Editing a minibinder against a bacterial nucleotidyl transferase domain protein

The target, a bacterial polymerase nucleotidyl transferase domain-containing protein: MKDEPPEKLYPSILIQNLLCGAGFSDNVNLTEIGMAINETINKCRMSLGNHYGDLFGGLILYGSAARNQADMTSDIDFLVLLNKPFDYFHELYRIIDVLYPIQLESDRLISAKPALKDEFGQGKIQLYRNAKKEGISL

The starting 70-residue minibinder: GIEEIKARIEIYESKKATYEEAFEIGLELAKQEPDKEEYREGVIDNAVNVITLESAISALKEKLSKLEAQ

Predicted structure:
């Protein structure tokens, strides 16, 4: 039996804790938002991991969801870390195709951008530096 | 429901139109001043937003079509 650690690494309880800030969430609306975002995150991570295999360098959540500021209209923003160079717009379209079934079932806009893992680690652009500071490695 | 999906399509199409206009303006600016890195970065960012919204709109239209066929 294969181990599928993405779902077990980021359970809904972990996402709820991040969305609650310093304390535990007891707000039903915040809990429902956190559960919906967590389910979508897990589906995206599994689909991207399955598609890329050894080229998959990780998935970074950033934006309002990573800052514990998500509401019912908030986008889900990802950086898809890849271990080897790629053509940016060709890879963007490939990621869109991989995530399309999840986008079809999601109430939220899923925005996923490819990033070279080495360039992310170096903080090559401001987006990467902000995501390293505020983002969540999934 | 069907009316909620139609409303989201309208919102996303309006956002997409805004980014398309910004892309066209930004592309003209980047052509006039090719040494300005921020103009080029803005053109790419607008293009990414347009492409992302195109995909989301397509998904919503597919969902709508399936519901209306029932």
């Amino acid at each position: 039996m294969k181990d599928e650690p993405p779902e077990k690494l980021y359970p809904s309880i972990l996402i709820q804790n991040l969305l609650c800030g310093a304390g535990f969430s007891d707000n039903v609306n915040l809990t429902e938002i956190g559960m919906a975002i967590n389910e979508t995150i897990n589906k995206c991570r599994m689909s991207l991991g399955n598609h890329y295999g050894d080229l998959f360098g990780g998935l970074i959540l950033y934006g309002s969801a990573a800052r514990n500021q998500a509401d019912m209209t908030s986008d889900i923003d990802f950086l898809v870390l890849l271990n080897k160079p790629f053509d940016y717009f060709h890879e963007l379209y490939r990621i869109i195709d991989v995530l399309y079934p999840i986008q079809l079932e999601s109430d939220r806009l899923i925005s996923a951008k490819p990033a070279l893992k080495d360039e992310f680690g170096q903080g090559k652009i401001q987006l990467y530096r902000n995501a390293k500071k505020e983002g969540i490695s999934l | 429901g069907i009316e909620e999906i139609k409303a989201r399509i309208e919102i996303y199409e309006s956002k997409k139109a805004t980014y398309e206009e910004a892309f066209e303006i930004g592309l003209e600016l980047a052509k006039q001043e090719p040494d300005k890195e921020e103009y080029r970065e803005g053109v790419i960012d607008n293009a990414v937003n347009v492409i992302t919204l195109e995909s989301a709109i397509s998904a919503l239209k597919e969902k709508l079509s399936k519901l209306e066929a029932q």

The binder's second helix lies along a largely hydrophobic target surface that includes Tyr88, Phe89, Leu92, Tyr100, Leu104 and Leu109, while its first helix reaches target Asp107. All target residues named here are numbered above 70; lower numbers belong to the binder.

Structures and binding outcomes alike are computed, not measured. Each mutant is compared with the working design, the best so far, and its edits carry forward only where stated.

Q: Leu53 rests against target Leu109, and Glu62 hydrogen-bonds to Tyr100. Leu53→Phe with Glu62→Ser: good idea or bad?

A: Bad; predicted binding drops sharply. No reliable pose emerges, and neither edit can be blamed alone.

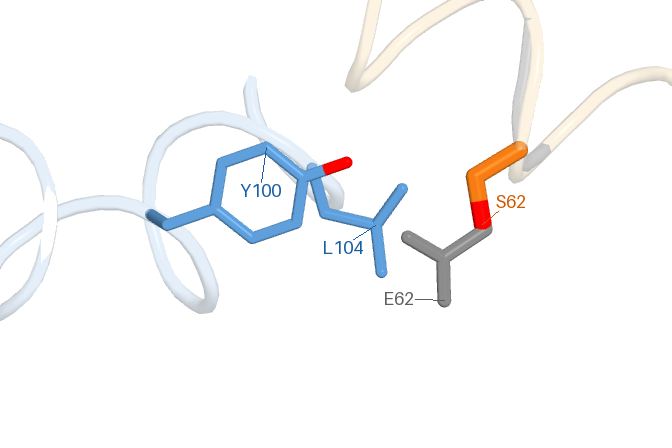
Glu62→Ser overlaid on the earlier pose, with the old side chain gray, the new orange, and target Tyr100 and Leu104 blue. Throughout, dashed lines are the polar contacts of just the one model drawn; a bond that most other predictions lack is treated as absent in the text.

Q: Ile51 nestles among target Phe89, Leu92 and Tyr93, and Leu53 meets Leu109. How do Ile51→Met and Leu53→Met affect the favourability of binding?

A: It is predicted to fall steeply, with the binder's placement uncertain. Flexible methionines may fit less snugly than the branched originals.

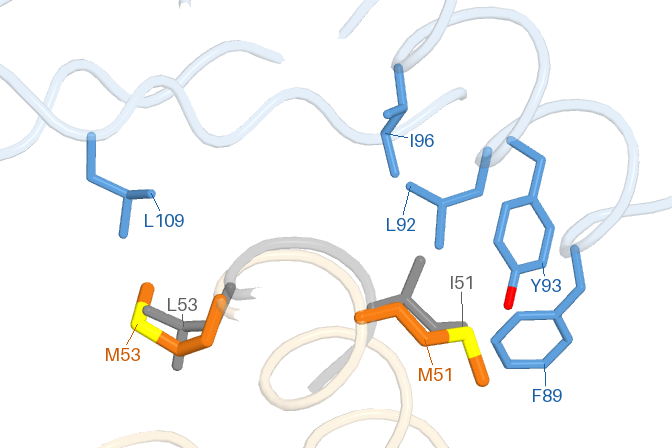
Ile51→Met and Leu53→Met on the earlier pose, with target Phe89, Leu92, Tyr93 and Leu109.

Q: Asp45 forms a salt bridge with target Lys113. Would an Asp45→Gly mutant bind better or worse?

A: About the same, by prediction. Glycine makes no lasting contact, suggesting the bridge contributes little.

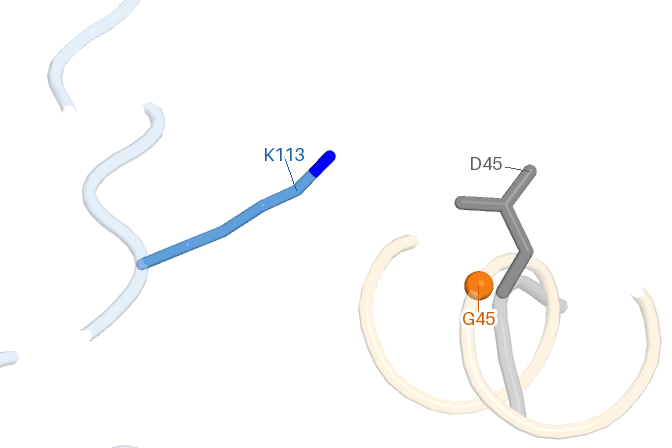
Asp45→Gly beside target Lys113.

Q: Tyr12, on the first helix, grazes target Asp107, Arg108 and Leu109. Good or bad for binding: Tyr12→Ala?

A: Bad in the model, which finds no dependable pose. The ring may brace the binder against this loop more than its light contacts suggest.

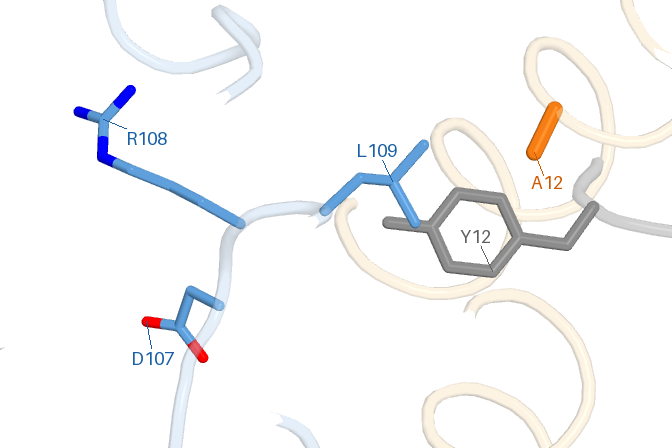
Tyr12→Ala with target Asp107, Arg108 and Leu109.

Q: Lys15, also on the first helix, has no regular target partner. Is complex formation favoured by Lys15→Leu?

A: It is predicted to be essentially unaffected. Leucine finds no partner either, which probably explains why.

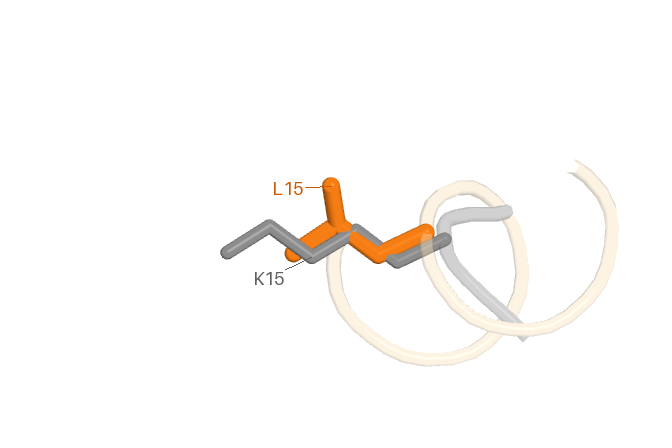
Lys15→Leu, with no target residue close enough to show.

Q: Ile44 just brushes target Phe89. Is Ile44→Gly a good idea?

A: Predicted binding holds steady. Glycine loses that touch. Elsewhere, Lys15 engages target Thr73 and Asp75, and Asn49 bonds to Ser111, while Arg8, Thr52 and Ser58 lose contacts. These changes may cancel out.

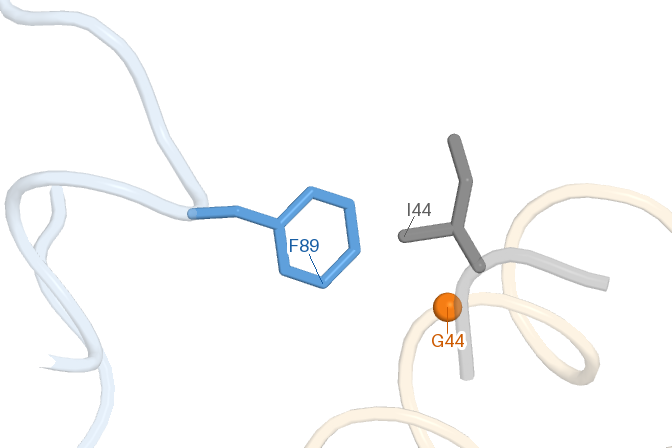
Ile44→Gly beside target Phe89.

Q: Lys15 still lacks a steady contact in the working design. How does Lys15→Arg affect the favourability of binding?

A: It goes up in the prediction, and the edit is kept. Arg15 forms a salt bridge with target Asp75, and Tyr12 gains a hydrogen bond to the Leu109 backbone. Arginine's longer reach and broad charged tip probably hold the carboxylate better than lysine does, while leucine has no charge to offer.

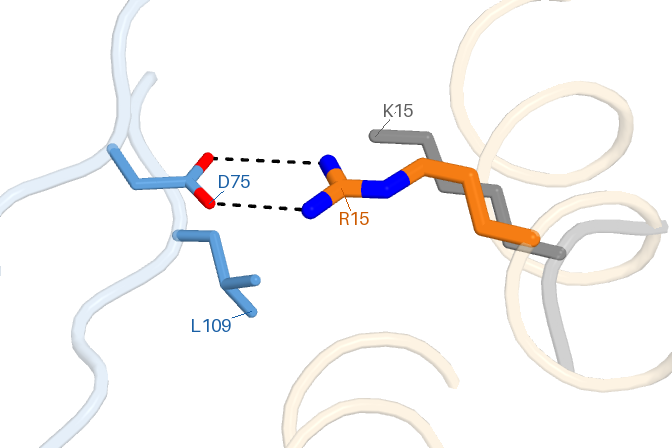
Lys15→Arg with target Asp75 and Leu109.

Q: Lys66 skims target Leu104. Would a Lys66→Arg mutant bind better or worse?

A: Neither; computed binding is similar. Arg66 pairs with target Glu105, but a salt bridge near the helix end may be too exposed to water to add much.

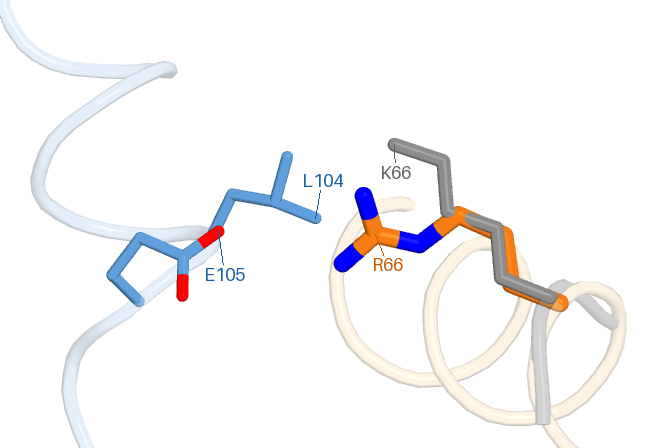
Lys66→Arg with target Leu104 and Glu105.

Q: Arg8 holds target Asp107 through a salt bridge and a backbone hydrogen bond, and Ile51 contacts Phe89, Leu92 and Tyr93. Good or bad: Arg8→Asn with Ile51→Thr?

A: Very bad for predicted binding. Asn8 lets go of Asp107, while Thr51 trades Phe89 for Ile96. Lost charge pairing, poorer hydrophobic cover or both could be responsible.

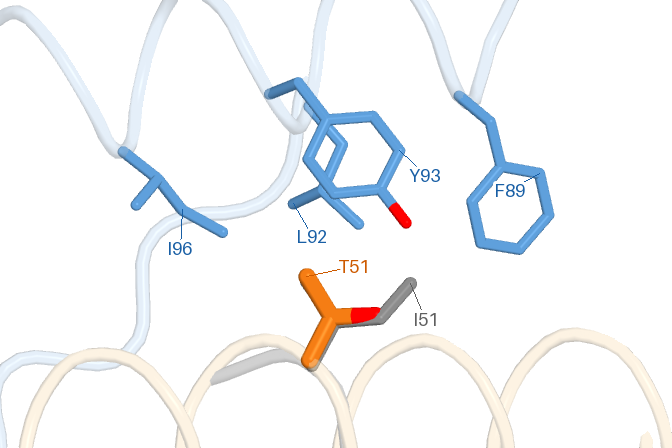
Ile51→Thr among target Phe89, Leu92, Tyr93 and Ile96.

Q: Glu62 hydrogen-bonds to target Tyr100 and leans on Leu104. Is complex formation favoured or disfavoured by Glu62→Ile?

A: Neither, as modelled. The pose shifts, Ile62 lies against Tyr100, and Ser58 gains a hydrogen bond to that tyrosine, perhaps compensating.

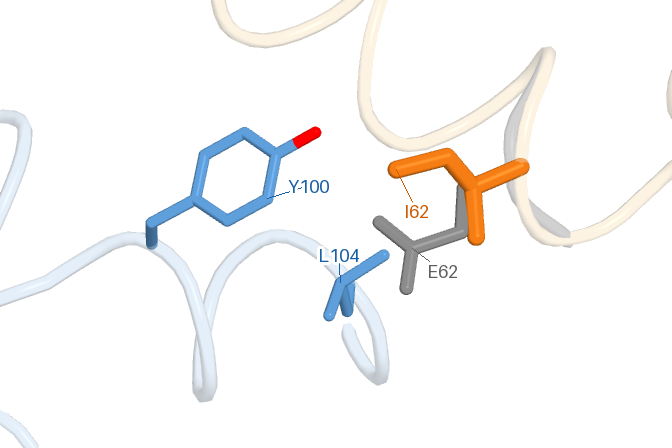
Glu62→Ile with target Tyr100 and Leu104, the old binder overlaid on the new pose.

Q: Val48 sits among target Tyr88, Phe89, Leu92 and Lys113, and Ala56 touches Gln103. Val48→Ile with Ala56→Leu: good idea or bad?

A: Bad; expected affinity plunges, and no trustworthy pose remains. Both edits add bulk, so crowding at either position is plausible.

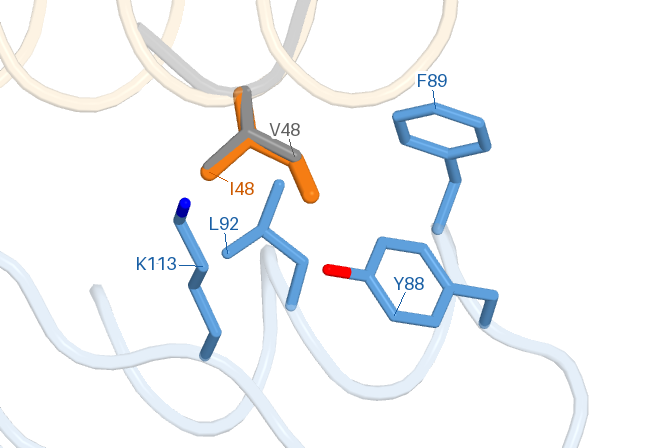
Val48→Ile on the earlier pose, with target Tyr88, Phe89, Leu92 and Lys113.

Q: Leu53 contacts target Leu109, while Lys63 lightly touches Leu104, Glu105 and Asp107. How do Leu53→Tyr and Lys63→Asn affect binding?

A: It is predicted to become less favourable. Tyr53 keeps Leu109 and Asn63 bonds to the Leu104 backbone, but the Arg15 salt bridge, Tyr12 hydrogen bond and Arg8 packing disappear. The bulky tyrosine may nudge the first helix away, though its effect is not isolated.

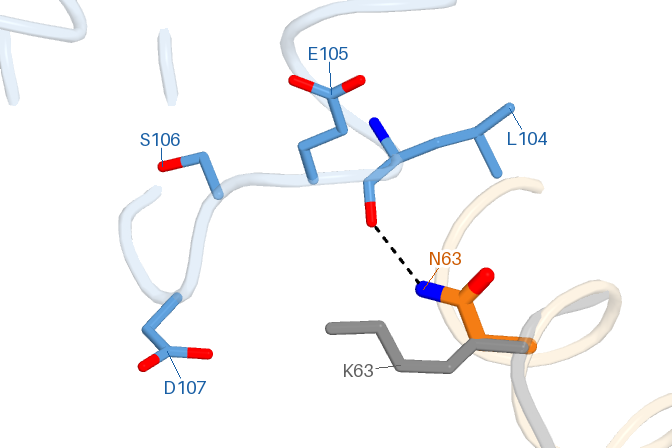
Lys63→Asn with target Leu104, Glu105, Ser106 and Asp107.

Q: Tyr12 bonds to the backbone of target Leu109, a residue Leu53 also touches. Would Tyr12→Trp with Leu53→Met bind better or worse?

A: Better, by prediction, and both edits join the working design. Trp12 gives up the hydrogen bond to lie across Arg108 and Leu109. Met53 retains Leu109, though Thr52 loses it. The broader ring may cover this loop better, but the credit belongs to the pair.

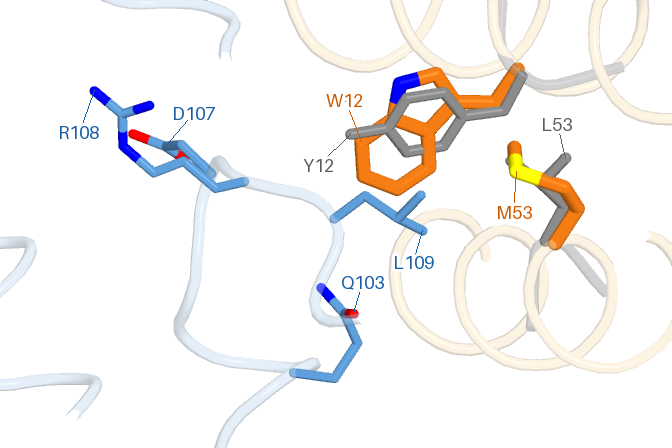
Tyr12→Trp and Leu53→Met with target Gln103, Asp107, Arg108 and Leu109.

Q: Ser58 hydrogen-bonds through its backbone to target Tyr100. Good or bad for binding: Ser58→Phe?

A: Neither, in the model. Phe58 settles against Tyr100, but the backbone bonds from positions 58 and 59 vanish, possibly an even trade.

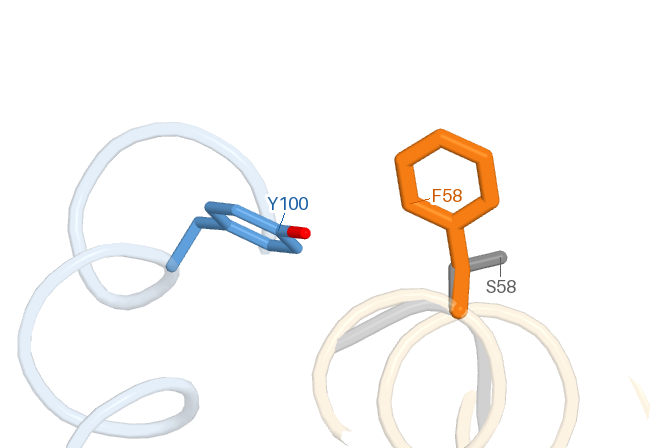
Ser58→Phe beside target Tyr100.

Q: Ile44 now rests on target Phe89, and Ala56 on Gln103 and Leu109. Do Ile44→Val and Ala56→Met favour complex formation?

A: They are predicted to disfavour it strongly. The binder adopts a different pose, with Val44 out of steady contact and Met56 against Gln103 and Leu104. Methionine may not fit alanine's space, though shortening Ile44 could also matter.

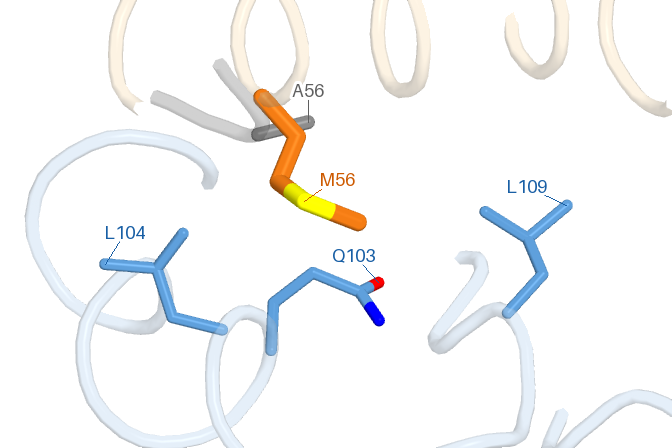
Ala56→Met with target Gln103, Leu104 and Leu109.

Q: Ile44 contacts target Phe89, and Lys63 now forms a salt bridge with Asp107. Is Ile44→Val with Lys63→Glu a good idea?

A: No; modelled binding is far weaker. The pose shifts, Val44 only grazes Tyr88 and Phe89, Glu63 has no partner, and Ser58, Ala59 and Glu62 lose contacts. Target Glu105 and Asp107 may repel the new glutamate, but valine's share is unresolved.

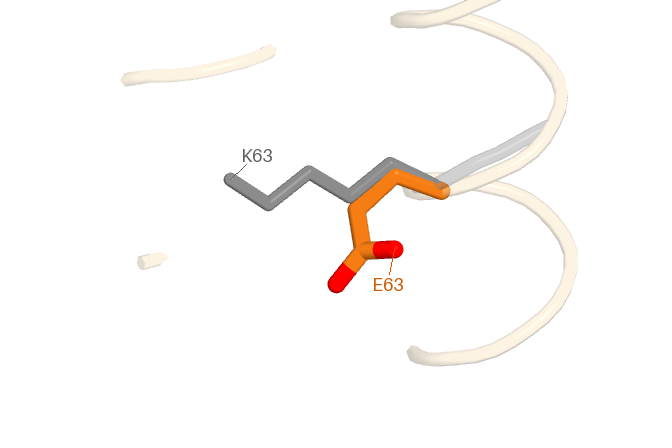
Lys63→Glu, the old binder overlaid on the new pose, with no target residue close enough to show.

Q: Ala59 tucks against target Tyr100, Gln103 and Leu104, its backbone bonding to Tyr100. How does Ala59→Val affect the favourability of binding?

A: It drops steeply in the prediction. Val59 still touches Tyr100 and Leu104, but hydrogen bonds from positions 8, 58 and 59 go, as does Glu62's contact with Leu104. The branched side chain probably wedges a close fit apart.

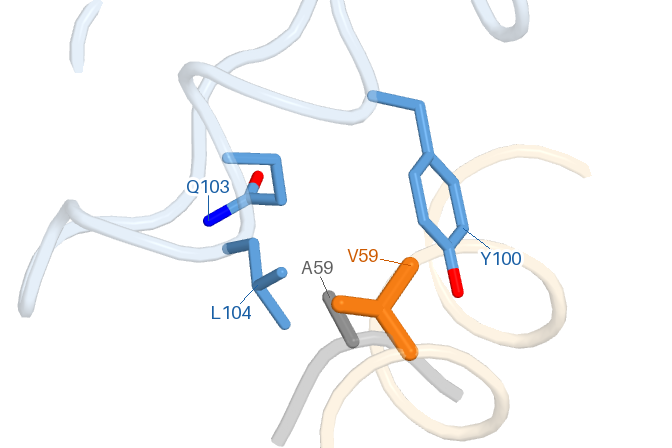
Ala59→Val with target Tyr100, Gln103 and Leu104.

Q: Glu62 bonds to target Tyr100 and touches Leu104. Would a Glu62→Arg mutant bind better or worse?

A: Expected binding is about the same. Arg62 lies along Tyr100, and Ser58 bonds to it through its side chain instead of its backbone. Charge seems unimportant here.

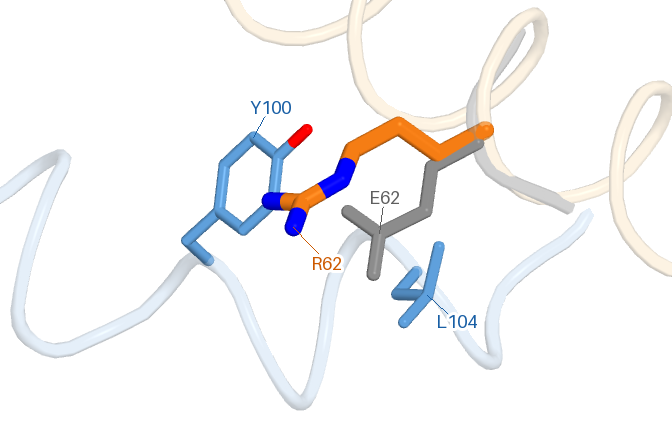
Glu62→Arg with target Tyr100 and Leu104.

Q: Val48 contacts target Tyr88, Phe89, Leu92 and Lys113. Good or bad for binding: Val48→Ala?

A: Very good; predicted binding improves greatly, and the edit is kept. Ala48 retains only Tyr88, but Glu41 now reaches target Ile125, Ile44 meets Tyr88, and Asn49 hydrogen-bonds to Lys113. Small, helix-friendly alanine probably lets its neighbours settle closer, consistent with the poor result of the mutant containing Ile48.

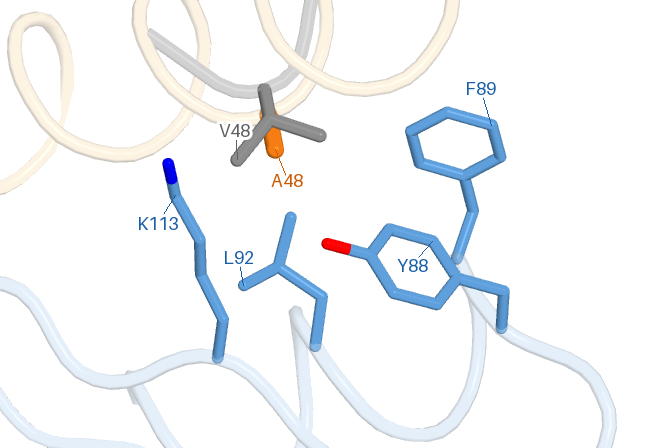
Val48→Ala with target Tyr88, Phe89, Leu92 and Lys113.

The best design carries Tyr12→Trp, Lys15→Arg, Val48→Ala and Leu53→Met, and is predicted to bind far better than the start: GIEEIKARIEIWESRKATYEEAFEIGLELAKQEPDKEEYREGVIDNAANVITMESAISALKEKLSKLEAQ

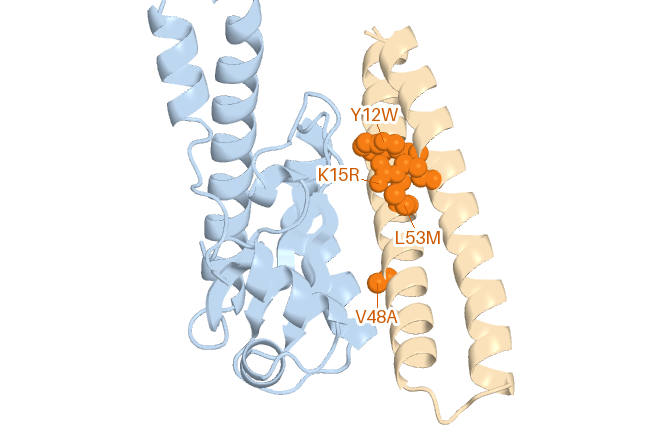
The final complex, with the target pale blue, the binder pale orange and the changed side chains as orange spheres.

For this target, the predictions favour a closely seated second helix, with alanine at binder positions 48 and 59, and probably 56. Hydrophobic side chains accompany them: Ile51 against target Phe89, Leu92 and Tyr93, and Met53 against Leu109, although both positions were edited only in pairs. On the first helix, they favour a large aromatic at 12 beside target Arg108 and Leu109, and arginine at 15 for Asp75. Positive charges at 8 and 63 appear to suit target Asp107, again on paired evidence. Positions 45, 58, 62 and 66 tolerate the substitutions tried, and new contacts there bring no predicted gain.

The predictions argue against removing the ring at 12 or enlarging 59 and, less certainly, against adding bulk at 48 or 56, replacing Ile51, putting an aromatic at 53, valine at 44 or an acid at 63.